Researcher: The target is a DUF2442 domain-containing protein.

Target sequence: MNTLAIKFDDHAVDVSFTKTSLHFVLADGREISAPLEWFPRLRDATDDERKNWRFIGNGLGVHWSKIDEDVSVKALMKGTD

Starting nanobody: QVQLQESGGGLVQAGGSLRLSCAASGRTDDIYIMGWFRKAPGKEREFVAAINLDIGRTYYADSVKGRFAFSRDNAKNTVYLQMNSLKPEDTAVYYCVAGSAFSFSGFREGRVNYWGQGTQVTVSS

In silico complex, binder last:
């Protein structure tokens, strides 16, 4: 019996910020950082605005209500915009 | 590499309804959002509605909320815009749009990869 198989799961389970990056933790343990410069509304947002988020699509995306911004995790991982 | 074909435009009296269709073909693997913009004479192009194909969330401009409804047929790579309670100010060329945007604000501001040729919607009083 193979006791280990890697299963990808692209749903986000956490969102955070560094000084220069938007950071996601995925359900399968991968972590994604993207430059804040790619997200002008998030780059220019206050800490309160950045913290005011919720998952949409059970973690396929994240919604920031104060700045009316959505980010798609799968689209971000593909890298075309 | 992506072709967008609109249909369903036409002439309708105020209060009436139309259903727009947009079929996508070609290299569609990287399309994550589809939607509609419109251009009326003497006005700038404006966002109307969109759907995030991955998440399934729909978005509407304030001027059309409650009157327009988005739907899709995944088997045909087709999206629909049901336009109800039409007003003369809805008169415009409606463009199907598609893109690979990972942020909705960029798409809403017109950063889209593909534009259809447009279909005329005329609402008479």
């Amino acid at each position: 019996m193979n006791t280990l198989a890697i299963k990808f799961d692209d749903h986000a389970v956490d969102v955070s910020f560094t000084k220069t990056s938007l950071h996601f933790v995925l359900a399968d343990g991968r972590e994604i950082s993207a430059p804040l410069e790619w997200f002008p509304r998030l780059r220019d947002a206050t800490d309160d605005e950045r913290k005011n988020w919720r998952f949409i699509g059970n973690g396929l995306g994240v919604h920031w209500s104060k700045i009316d911004e959505d980010v798609s995790v799968k689209a971000l991982m593909k890298g075309t915009d | 590499q992506v072709q967008l074909q609109e249909s369903g435009g036409g002439l309708v009296q105020a209060g009436g309804s139309l259903r727009l269709s947009c079929a996508a073909s070609g290299r569609t693997d990287d399309i994550y959002i589809m939607g509609w913009f419109r251009k009326a004479p003497g006005k700038e192009r404006e966002f109307v509605a969109a759907i995030n194909l991955d998440i399934g969330r729909t978005y509407y401009a304030d001027s059309v909320k409650g009157r327009f409804a988005f739907s899709r047929d995944n088997a045909k790579n087709t999206v629909y815009l049901q336009m109800n309670s039409l007003k003369p100010e809805d008169t415009a060329v409606y463009y199907c749009v598609a893109g690979s945007a990972f942020s909705f604000s960029g798409f809403r501001e017109g950063r889209v990869n593909y534009w259809g040729q447009g279909t005329q919607v005329t609402v008479s009083s």

Every structure and effect on binding discussed here comes from computation, with no experiment behind it.

The first mutant combines I55L, F104Y and S105I, numbered sequentially along the nanobody. Ile55 in CDR2 rests on target Ile56, Leu60, Gly61 and Ser72. In CDR3, the Phe104 backbone hydrogen-bonds to target Glu69 and Asp70, while Ser105 touches Arg41 and bonds to Glu69. What happens?

Modeller: It is expected to be a much stronger binder and becomes the parent. Leu55 keeps the same partners, Tyr104 adds packing against target Asp68 and Asp70, and Ile105 trades a side-chain hydrogen bond for packing against Asp68 and Glu69. Fuller coverage of this strand may explain the gain, though no mutation is isolated.

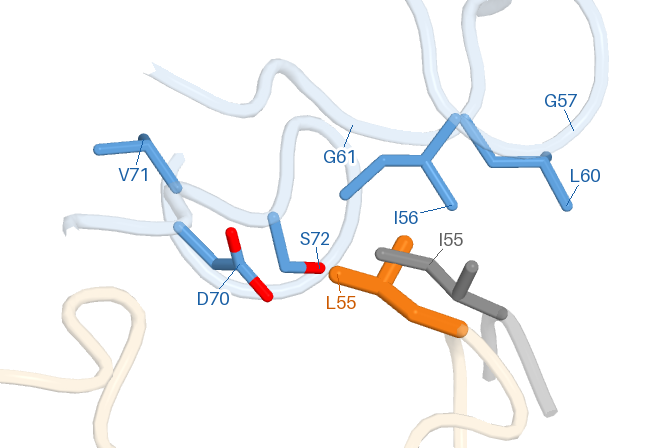
I55L near target Ile56, Leu60 and Ser72, with the old side chain gray, the new one orange and target residues blue. Only one of the repeated predictions is pictured each time, with dashes for its possible hydrogen bonds; only those that persist from model to model count as bonds in the text.

Researcher: What about D54I with A101G? Asp54 hydrogen-bonds to target Ser72, and Ala101 has no steady partner.

Modeller: A stronger binder is expected, so both carry forward. Ile54 lies against target Lys74, which binder Tyr32 stops touching, and Gly101 grazes target Ser72 and Ala75. Isoleucine may suit the hydrocarbon stem of that lysine.

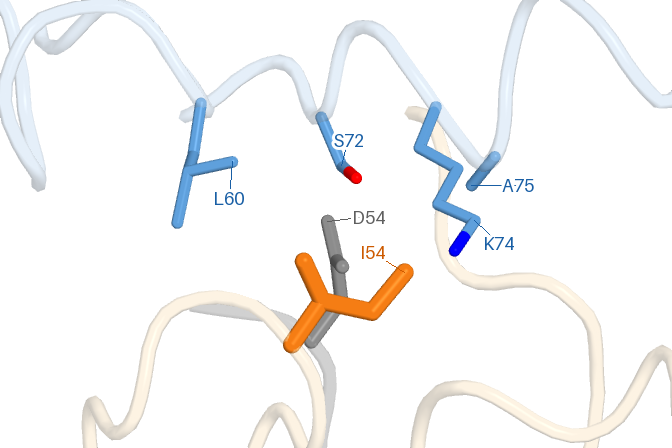
D54I beside target Leu60, Ser72 and Lys74.

Researcher: Next come I54L, R57K and S103K. Ile54 touches target Lys74. Arg57 forms a salt bridge with target Asp70 and touches Ile56, while Ser103 meets Phe39 and hydrogen-bonds to Glu69.

Modeller: This is expected to be a much weaker binder than the parent. No reliable bound arrangement emerges, so contacts cannot explain the loss.

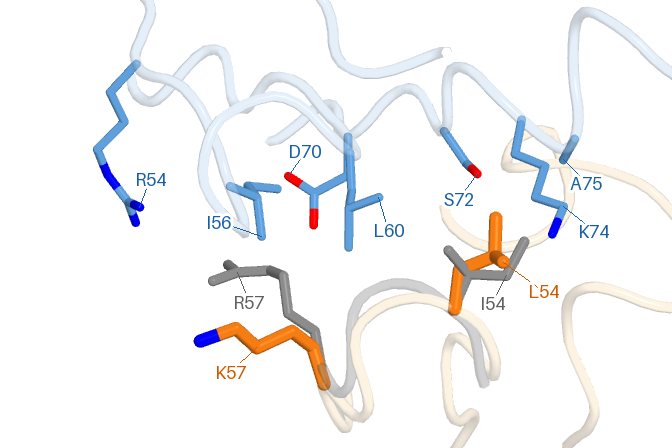
R57K and I54L laid onto the parent's pose, near target Ile56, Asp70 and Lys74.

Researcher: And S100G with R111H in CDR3? Ser100 brushes target Ala75, Thr80 and Asp81, and Arg111 hydrogen-bonds to the backbone of target Trp38.

Modeller: The pair is expected to give a weaker binder. Gly100 stays in faint contact, while His111 has no steady partner. Histidine may be too short to reach that backbone.

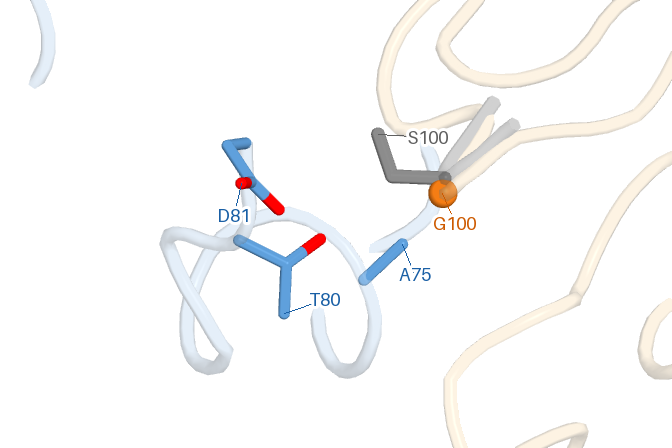
S100G near target Ala75, Thr80 and Asp81.

Researcher: How about L53W and I105Q? Leu53 in CDR2 makes no lasting contact, and Ile105 lies against target Arg41, Asp68 and Glu69.

Modeller: Expected to be a stronger binder, this mutant becomes the parent. Gln105 adds hydrogen bonds to target Arg41 and the Asp68 backbone, and binder Tyr32 regains target Lys74. An amide both donates and accepts hydrogen bonds, which probably suits this mixed-charge patch. Trp53 has no steady contact but could contribute indirectly.

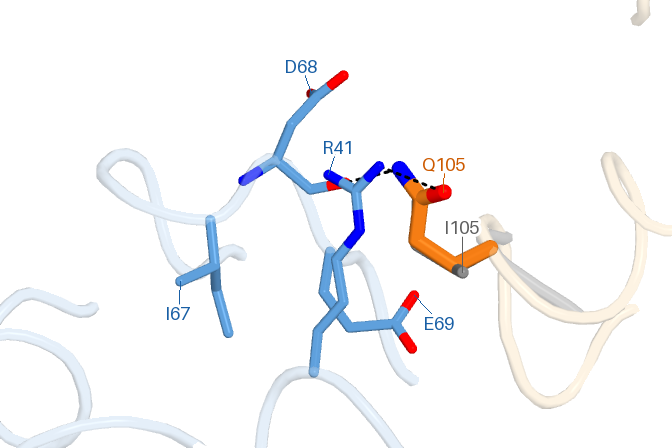
I105Q among target Arg41, Asp68 and Glu69.

Researcher: Now L55I and F102L. Leu55 touches target Ile56, Leu60 and Ser72, and Phe102 sits among target Trp38, Phe39, Ala75, Leu76 and Asp81.

Modeller: It is expected to be a comparable binder, and the parent stays. Ile55 loses target Ser72 but gains a backbone hydrogen bond with Gly57. Leu102 keeps the hydrophobic partners, suggesting that an aromatic ring is not essential there.

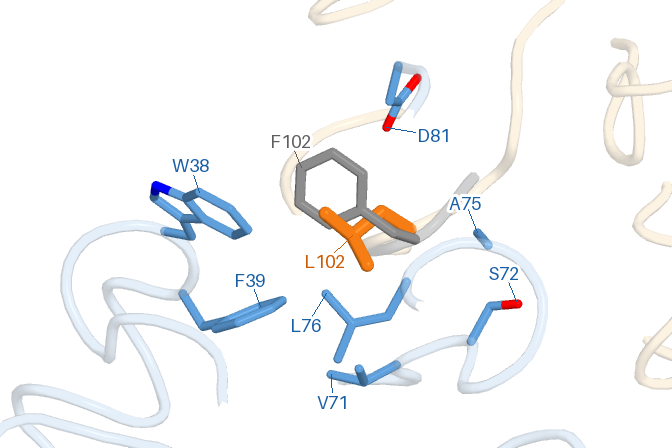
F102L among target Trp38, Phe39, Ala75 and Leu76.

Researcher: What of Y59F, S100G and G101R? Tyr59 in CDR2 touches and hydrogen-bonds to target Asp70. Ser100 grazes target Ala75 and Thr80, and Gly101 grazes Ser72 and Ala75.

Modeller: A much weaker binder is expected. Phe59 loses the hydrogen bond, although the Gly100 backbone bonds to target Thr80 and Arg101 reaches Asp81. The missing hydroxyl or the bulk at binder position 101 could be responsible.

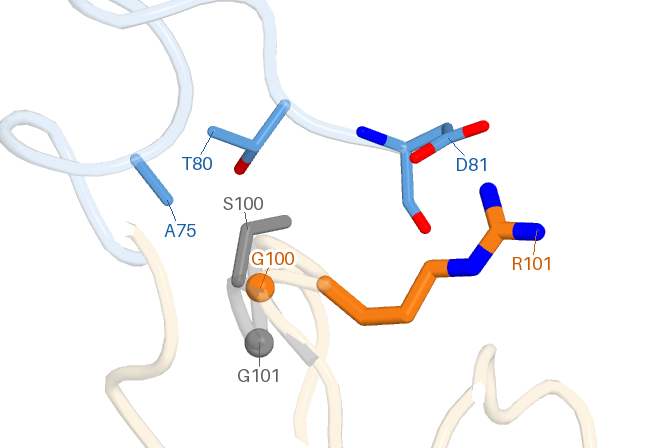
S100G and G101R near target Ala75, Thr80 and Asp81.

Researcher: Consider L55Q, S103R and Y104N. Leu55 rests on target Ile56 and Leu60, Ser103 on Phe39 and Glu69, and Tyr104 on Asp68 and Asp70.

Modeller: That mutant is expected to be a much weaker binder. Its placement is uncertain, so any cause, such as polar glutamine facing a hydrophobic patch, is a guess.

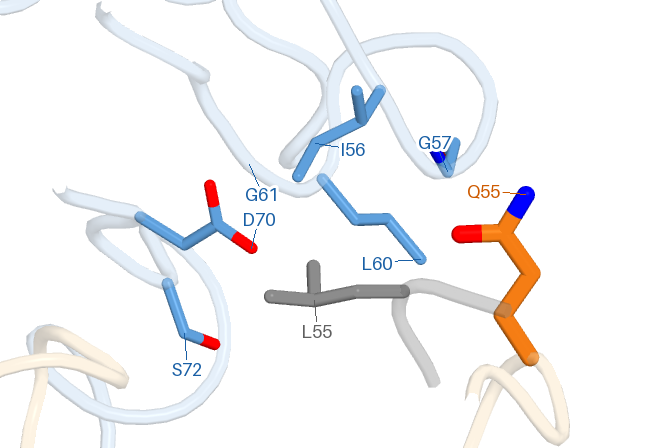
L55Q laid onto the parent's pose, near target Ile56, Leu60 and Ser72.

Researcher: And F102N with Y104N? Phe102 occupies the target's Trp38 and Phe39 patch, while Tyr104 covers Asp68 and Asp70.

Modeller: The expectation is a much weaker binder. Asn102 loses both aromatic partners, and Asn104 loses target Asp68 despite an added bond to the Asp70 backbone. The backbone pairing survives, so the loss probably lies in side-chain packing.

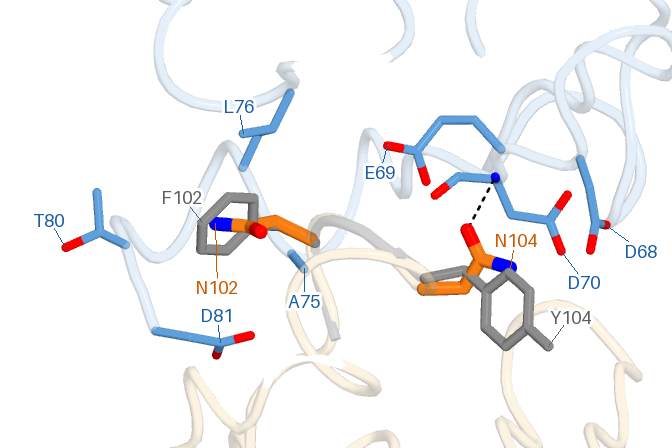
F102N and Y104N near target Asp68, Asp70, Ala75 and Leu76.

Researcher: Next are R57H, S100G and Q105R. Arg57 pairs with target Asp70 but sits near the target's positive Arg54. Ser100 skims target Ala75 and Thr80, and Gln105 bonds to Arg41 and Asp68.

Modeller: Together they are expected to make a weaker binder. His57 scarcely reaches target Asp70, and Gly100 only skims Ala75. Arg105 gains a salt bridge to target Asp68 but brings positive charge beside Arg41. That repulsion and the lost Asp70 bridge may outweigh the gain.

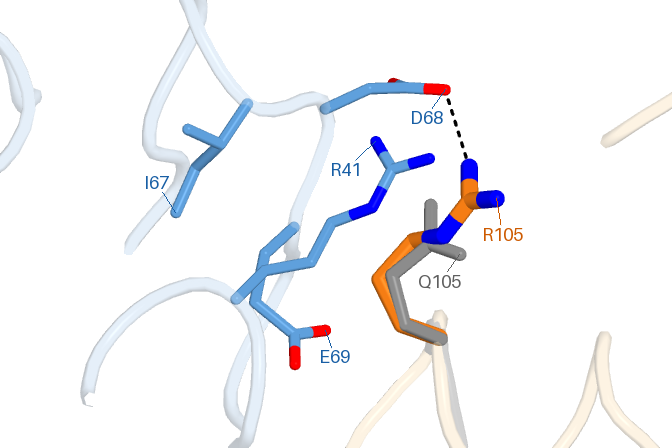
Q105R among target Arg41, Asp68 and Glu69.

Researcher: What do Y32F and G101R do? Tyr32 in CDR1 lies against target Lys74, Ala75 and Lys78, and Gly101 brushes Ser72 and Ala75.

Modeller: They are expected to yield a much weaker binder. Phe32 keeps its partners and Arg101 gains a salt bridge with target Asp81, so the contacts do not explain it. Both mutants carrying G101R fare badly, suggesting that the loop needs a small residue there.

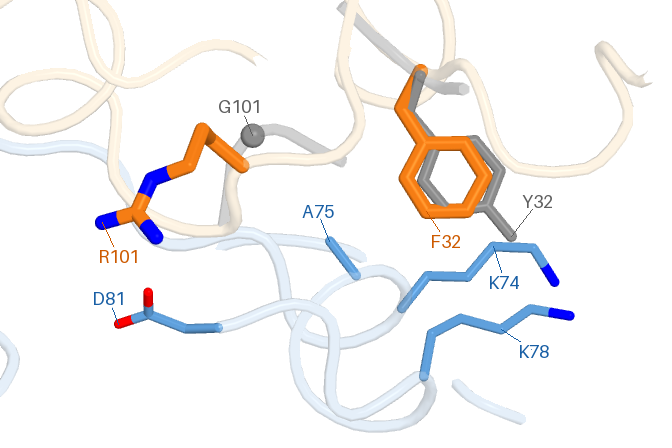
Y32F and G101R near target Lys74, Lys78 and Asp81.

Researcher: Then L55I, S100R and Y104I? Leu55 touches target Ile56, Leu60 and Ser72, Ser100 grazes Ala75 and Thr80, and Tyr104 covers Asp68 and Asp70.

Modeller: This one is expected to be a much weaker binder. Ile55 retains only target Ile56, Arg100 bonds to the Ala75 backbone, and Ile104 packs against Glu69 instead of Asp68. Since L55I is tolerated alongside F102L, the other two mutations are likelier causes.

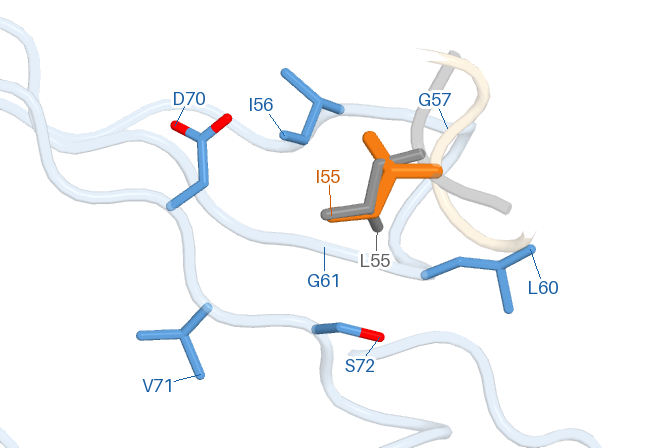
L55I near target Ile56, Leu60 and Ser72.

Researcher: Take D30N, R57Y and F102L. Asp30 in CDR1 touches target Lys78, Arg57 bridges to Asp70, and Phe102 sits against Trp38 and Phe39.

Modeller: A weaker binder is expected here. Asn30 hardly meets target Lys78, and Tyr57 exchanges the salt bridge for a hydrogen bond to target Arg54. Leu102 keeps its hydrophobic partners, so removing the two complementary charges seems the likelier cost.

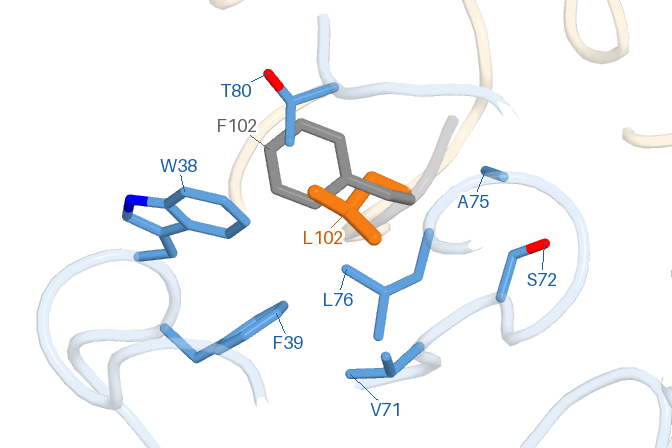
F102L beside target Trp38, Phe39 and Leu76.

Researcher: How do Y32K and Y59F fare? Tyr32 rests on target Lys74, Ala75 and Lys78, and Tyr59 hydrogen-bonds to Asp70.

Modeller: The mutant is expected to be a much weaker binder. Lys32 has no steady contact, plausibly because the target's lysines repel it, and Phe59 loses its hydrogen bond. Binder Asp30 and Ile54 also lose target Lys78 and Leu60, respectively.

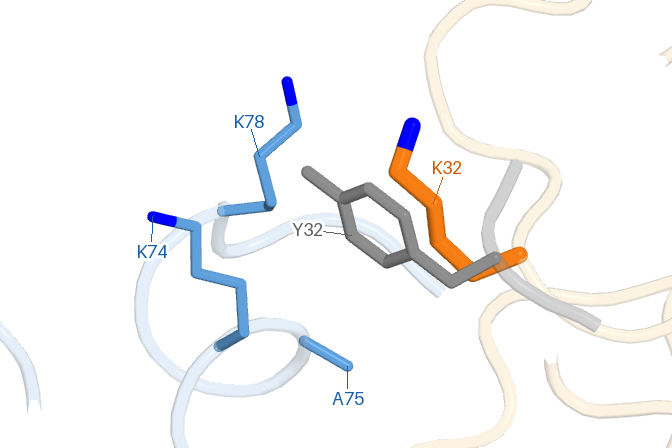
Y32K near target Lys74, Ala75 and Lys78.

Researcher: And Y32D with Y59H, replacing the same tyrosines at the target's Lys74 helix and Asp70?

Modeller: It is expected to be about as strong a binder as the parent, which stays. Asp32 forms a salt bridge with target Lys74, and His59 keeps a hydrogen bond to Asp70. Charge pairing may offset the lost ring packing, while histidine supplies a donor that phenylalanine lacks.

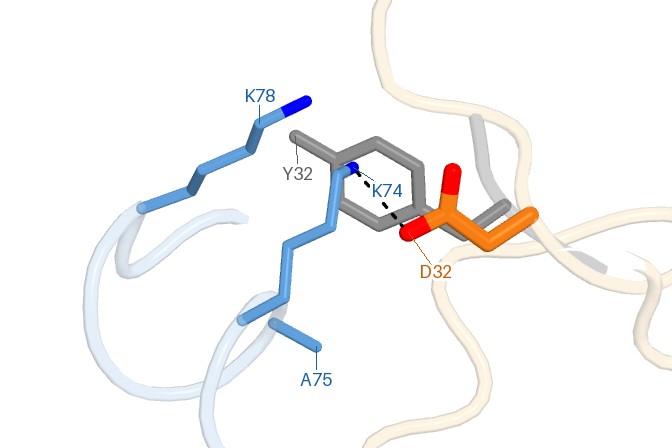
Y32D near target Lys74, Ala75 and Lys78.

Researcher: Now R57S, S100R and Q105S. Arg57 pairs with target Asp70, Ser100 skims Ala75 and Thr80, and Gln105 bonds to Arg41 and Asp68.

Modeller: These are expected to produce a much weaker binder. Ser57 loses the salt bridge, and Ser105 bonds to target Glu69 instead of Arg41 and Asp68. The serines are probably too short for the old bonds, and Arg100 touching target Lys78 and Asp81 does not compensate.

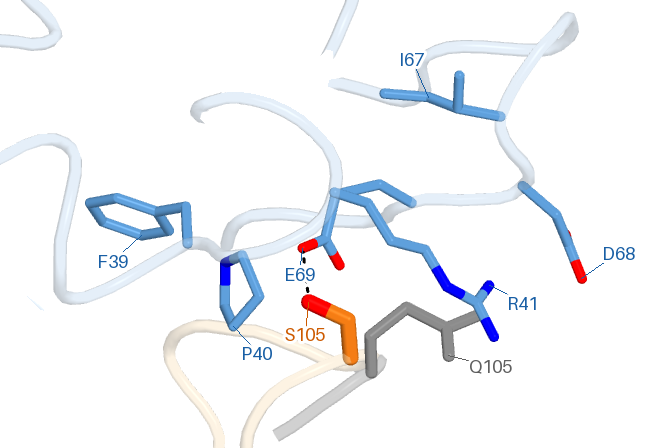
Q105S among target Arg41, Asp68 and Glu69.

Researcher: What about S100T, S103T and Y104N? Ser100 brushes target Ala75 and Thr80, Ser103 hydrogen-bonds to Glu69, and Tyr104 lies over Asp68 and Asp70.

Modeller: A much weaker binder is the expectation. Thr100 bonds to target Thr80 and Asp81, and Asn104 to the Asp68 and Asp70 backbones, but Thr103 and Asn104 both lose hydrogen bonds to Glu69. The new bonds apparently cannot replace those and the tyrosine ring.

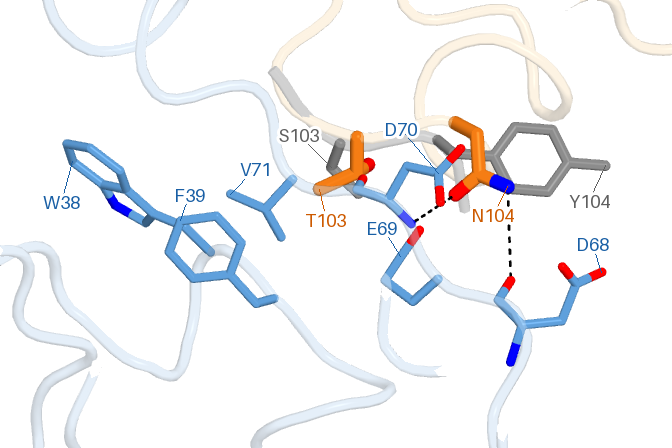
Y104N and S103T near target Phe39, Asp68, Glu69 and Asp70.

Researcher: And D30Q with Y104H? Asp30 touches target Lys78, and Tyr104 touches Asp68 and Asp70.

Modeller: It is expected to be a weaker binder. Gln30 has no lasting contact, and His104 keeps target Asp70 but loses Asp68. Either the missing charge or the smaller ring could matter.

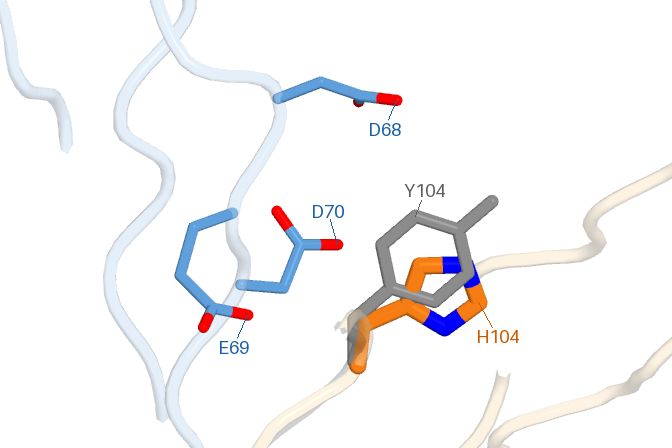
Y104H beside target Asp68, Glu69 and Asp70.

Researcher: What follows from F102H, Y104F and Q105S? Phe102 sits among target Trp38, Phe39, Ala75 and Leu76, Tyr104 covers Asp68 and Asp70, and Gln105 bonds to Arg41 and Asp68.

Modeller: The result is expected to be a much weaker binder. His102 loses target Trp38, Ala75 and Asp81, Phe104 retains only backbone bonds, and Ser105 bonds only to Glu69. Reduced packing along CDR3 is the likely cause.

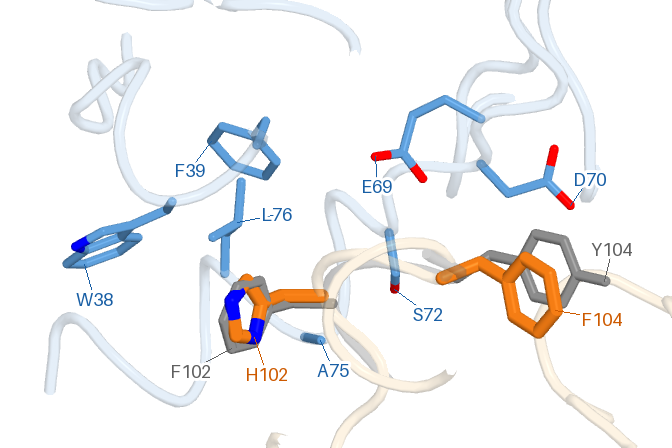
F102H and Y104F near target Trp38, Phe39, Asp70 and Leu76.

Researcher: Which design is best overall?

Modeller: The parent carrying L53W, D54I, I55L, A101G, F104Y and S105Q, which is expected to be a much stronger binder than the starting nanobody.

Its sequence: QVQLQESGGGLVQAGGSLRLSCAASGRTDDIYIMGWFRKAPGKEREFVAAINWILGRTYYADSVKGRFAFSRDNAKNTVYLQMNSLKPEDTAVYYCVAGSGFSYQGFREGRVNYWGQGTQVTVSS

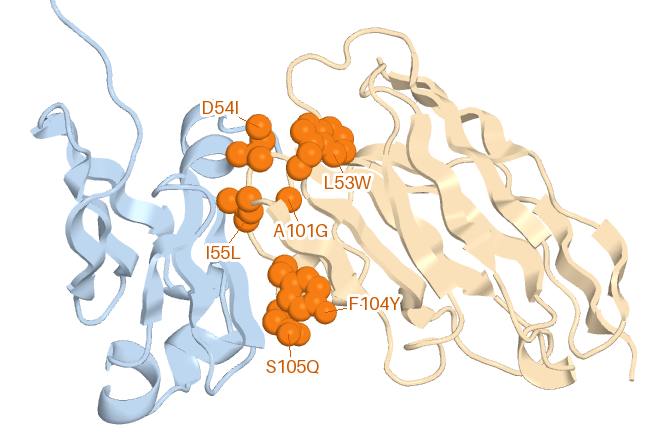
The final complex, with the target pale blue, the binder pale orange and side chains that differ from the start as orange spheres.

Researcher: What does this target want from a binder?

Modeller: The mutations come in groups, so individual preferences are inferences. The predictions favor a CDR3 whose backbone pairs with target Asp70 and Ser72. Binder position 102 takes phenylalanine or leucine against the hydrophobic Trp38 patch, 104 takes tyrosine over the acidic strand, and 105 takes glutamine between target Arg41 and Asp68. Small residues are favored at 100, 101 and 103, with Arg111 reaching the target's Trp38 backbone.

In CDR2, they favor aliphatic side chains at 54 and 55, with Arg57 and a hydrogen-bond donor at 59 holding target Asp70. In CDR1, Asp30 and either tyrosine or aspartate at 32 suit the target's lysines.

On the binder, they disfavor lysine at 32, phenylalanine at 59, long positive side chains at 100, 101 or 103, polar residues at 102, and trading the Tyr104 ring for extra hydrogen bonds.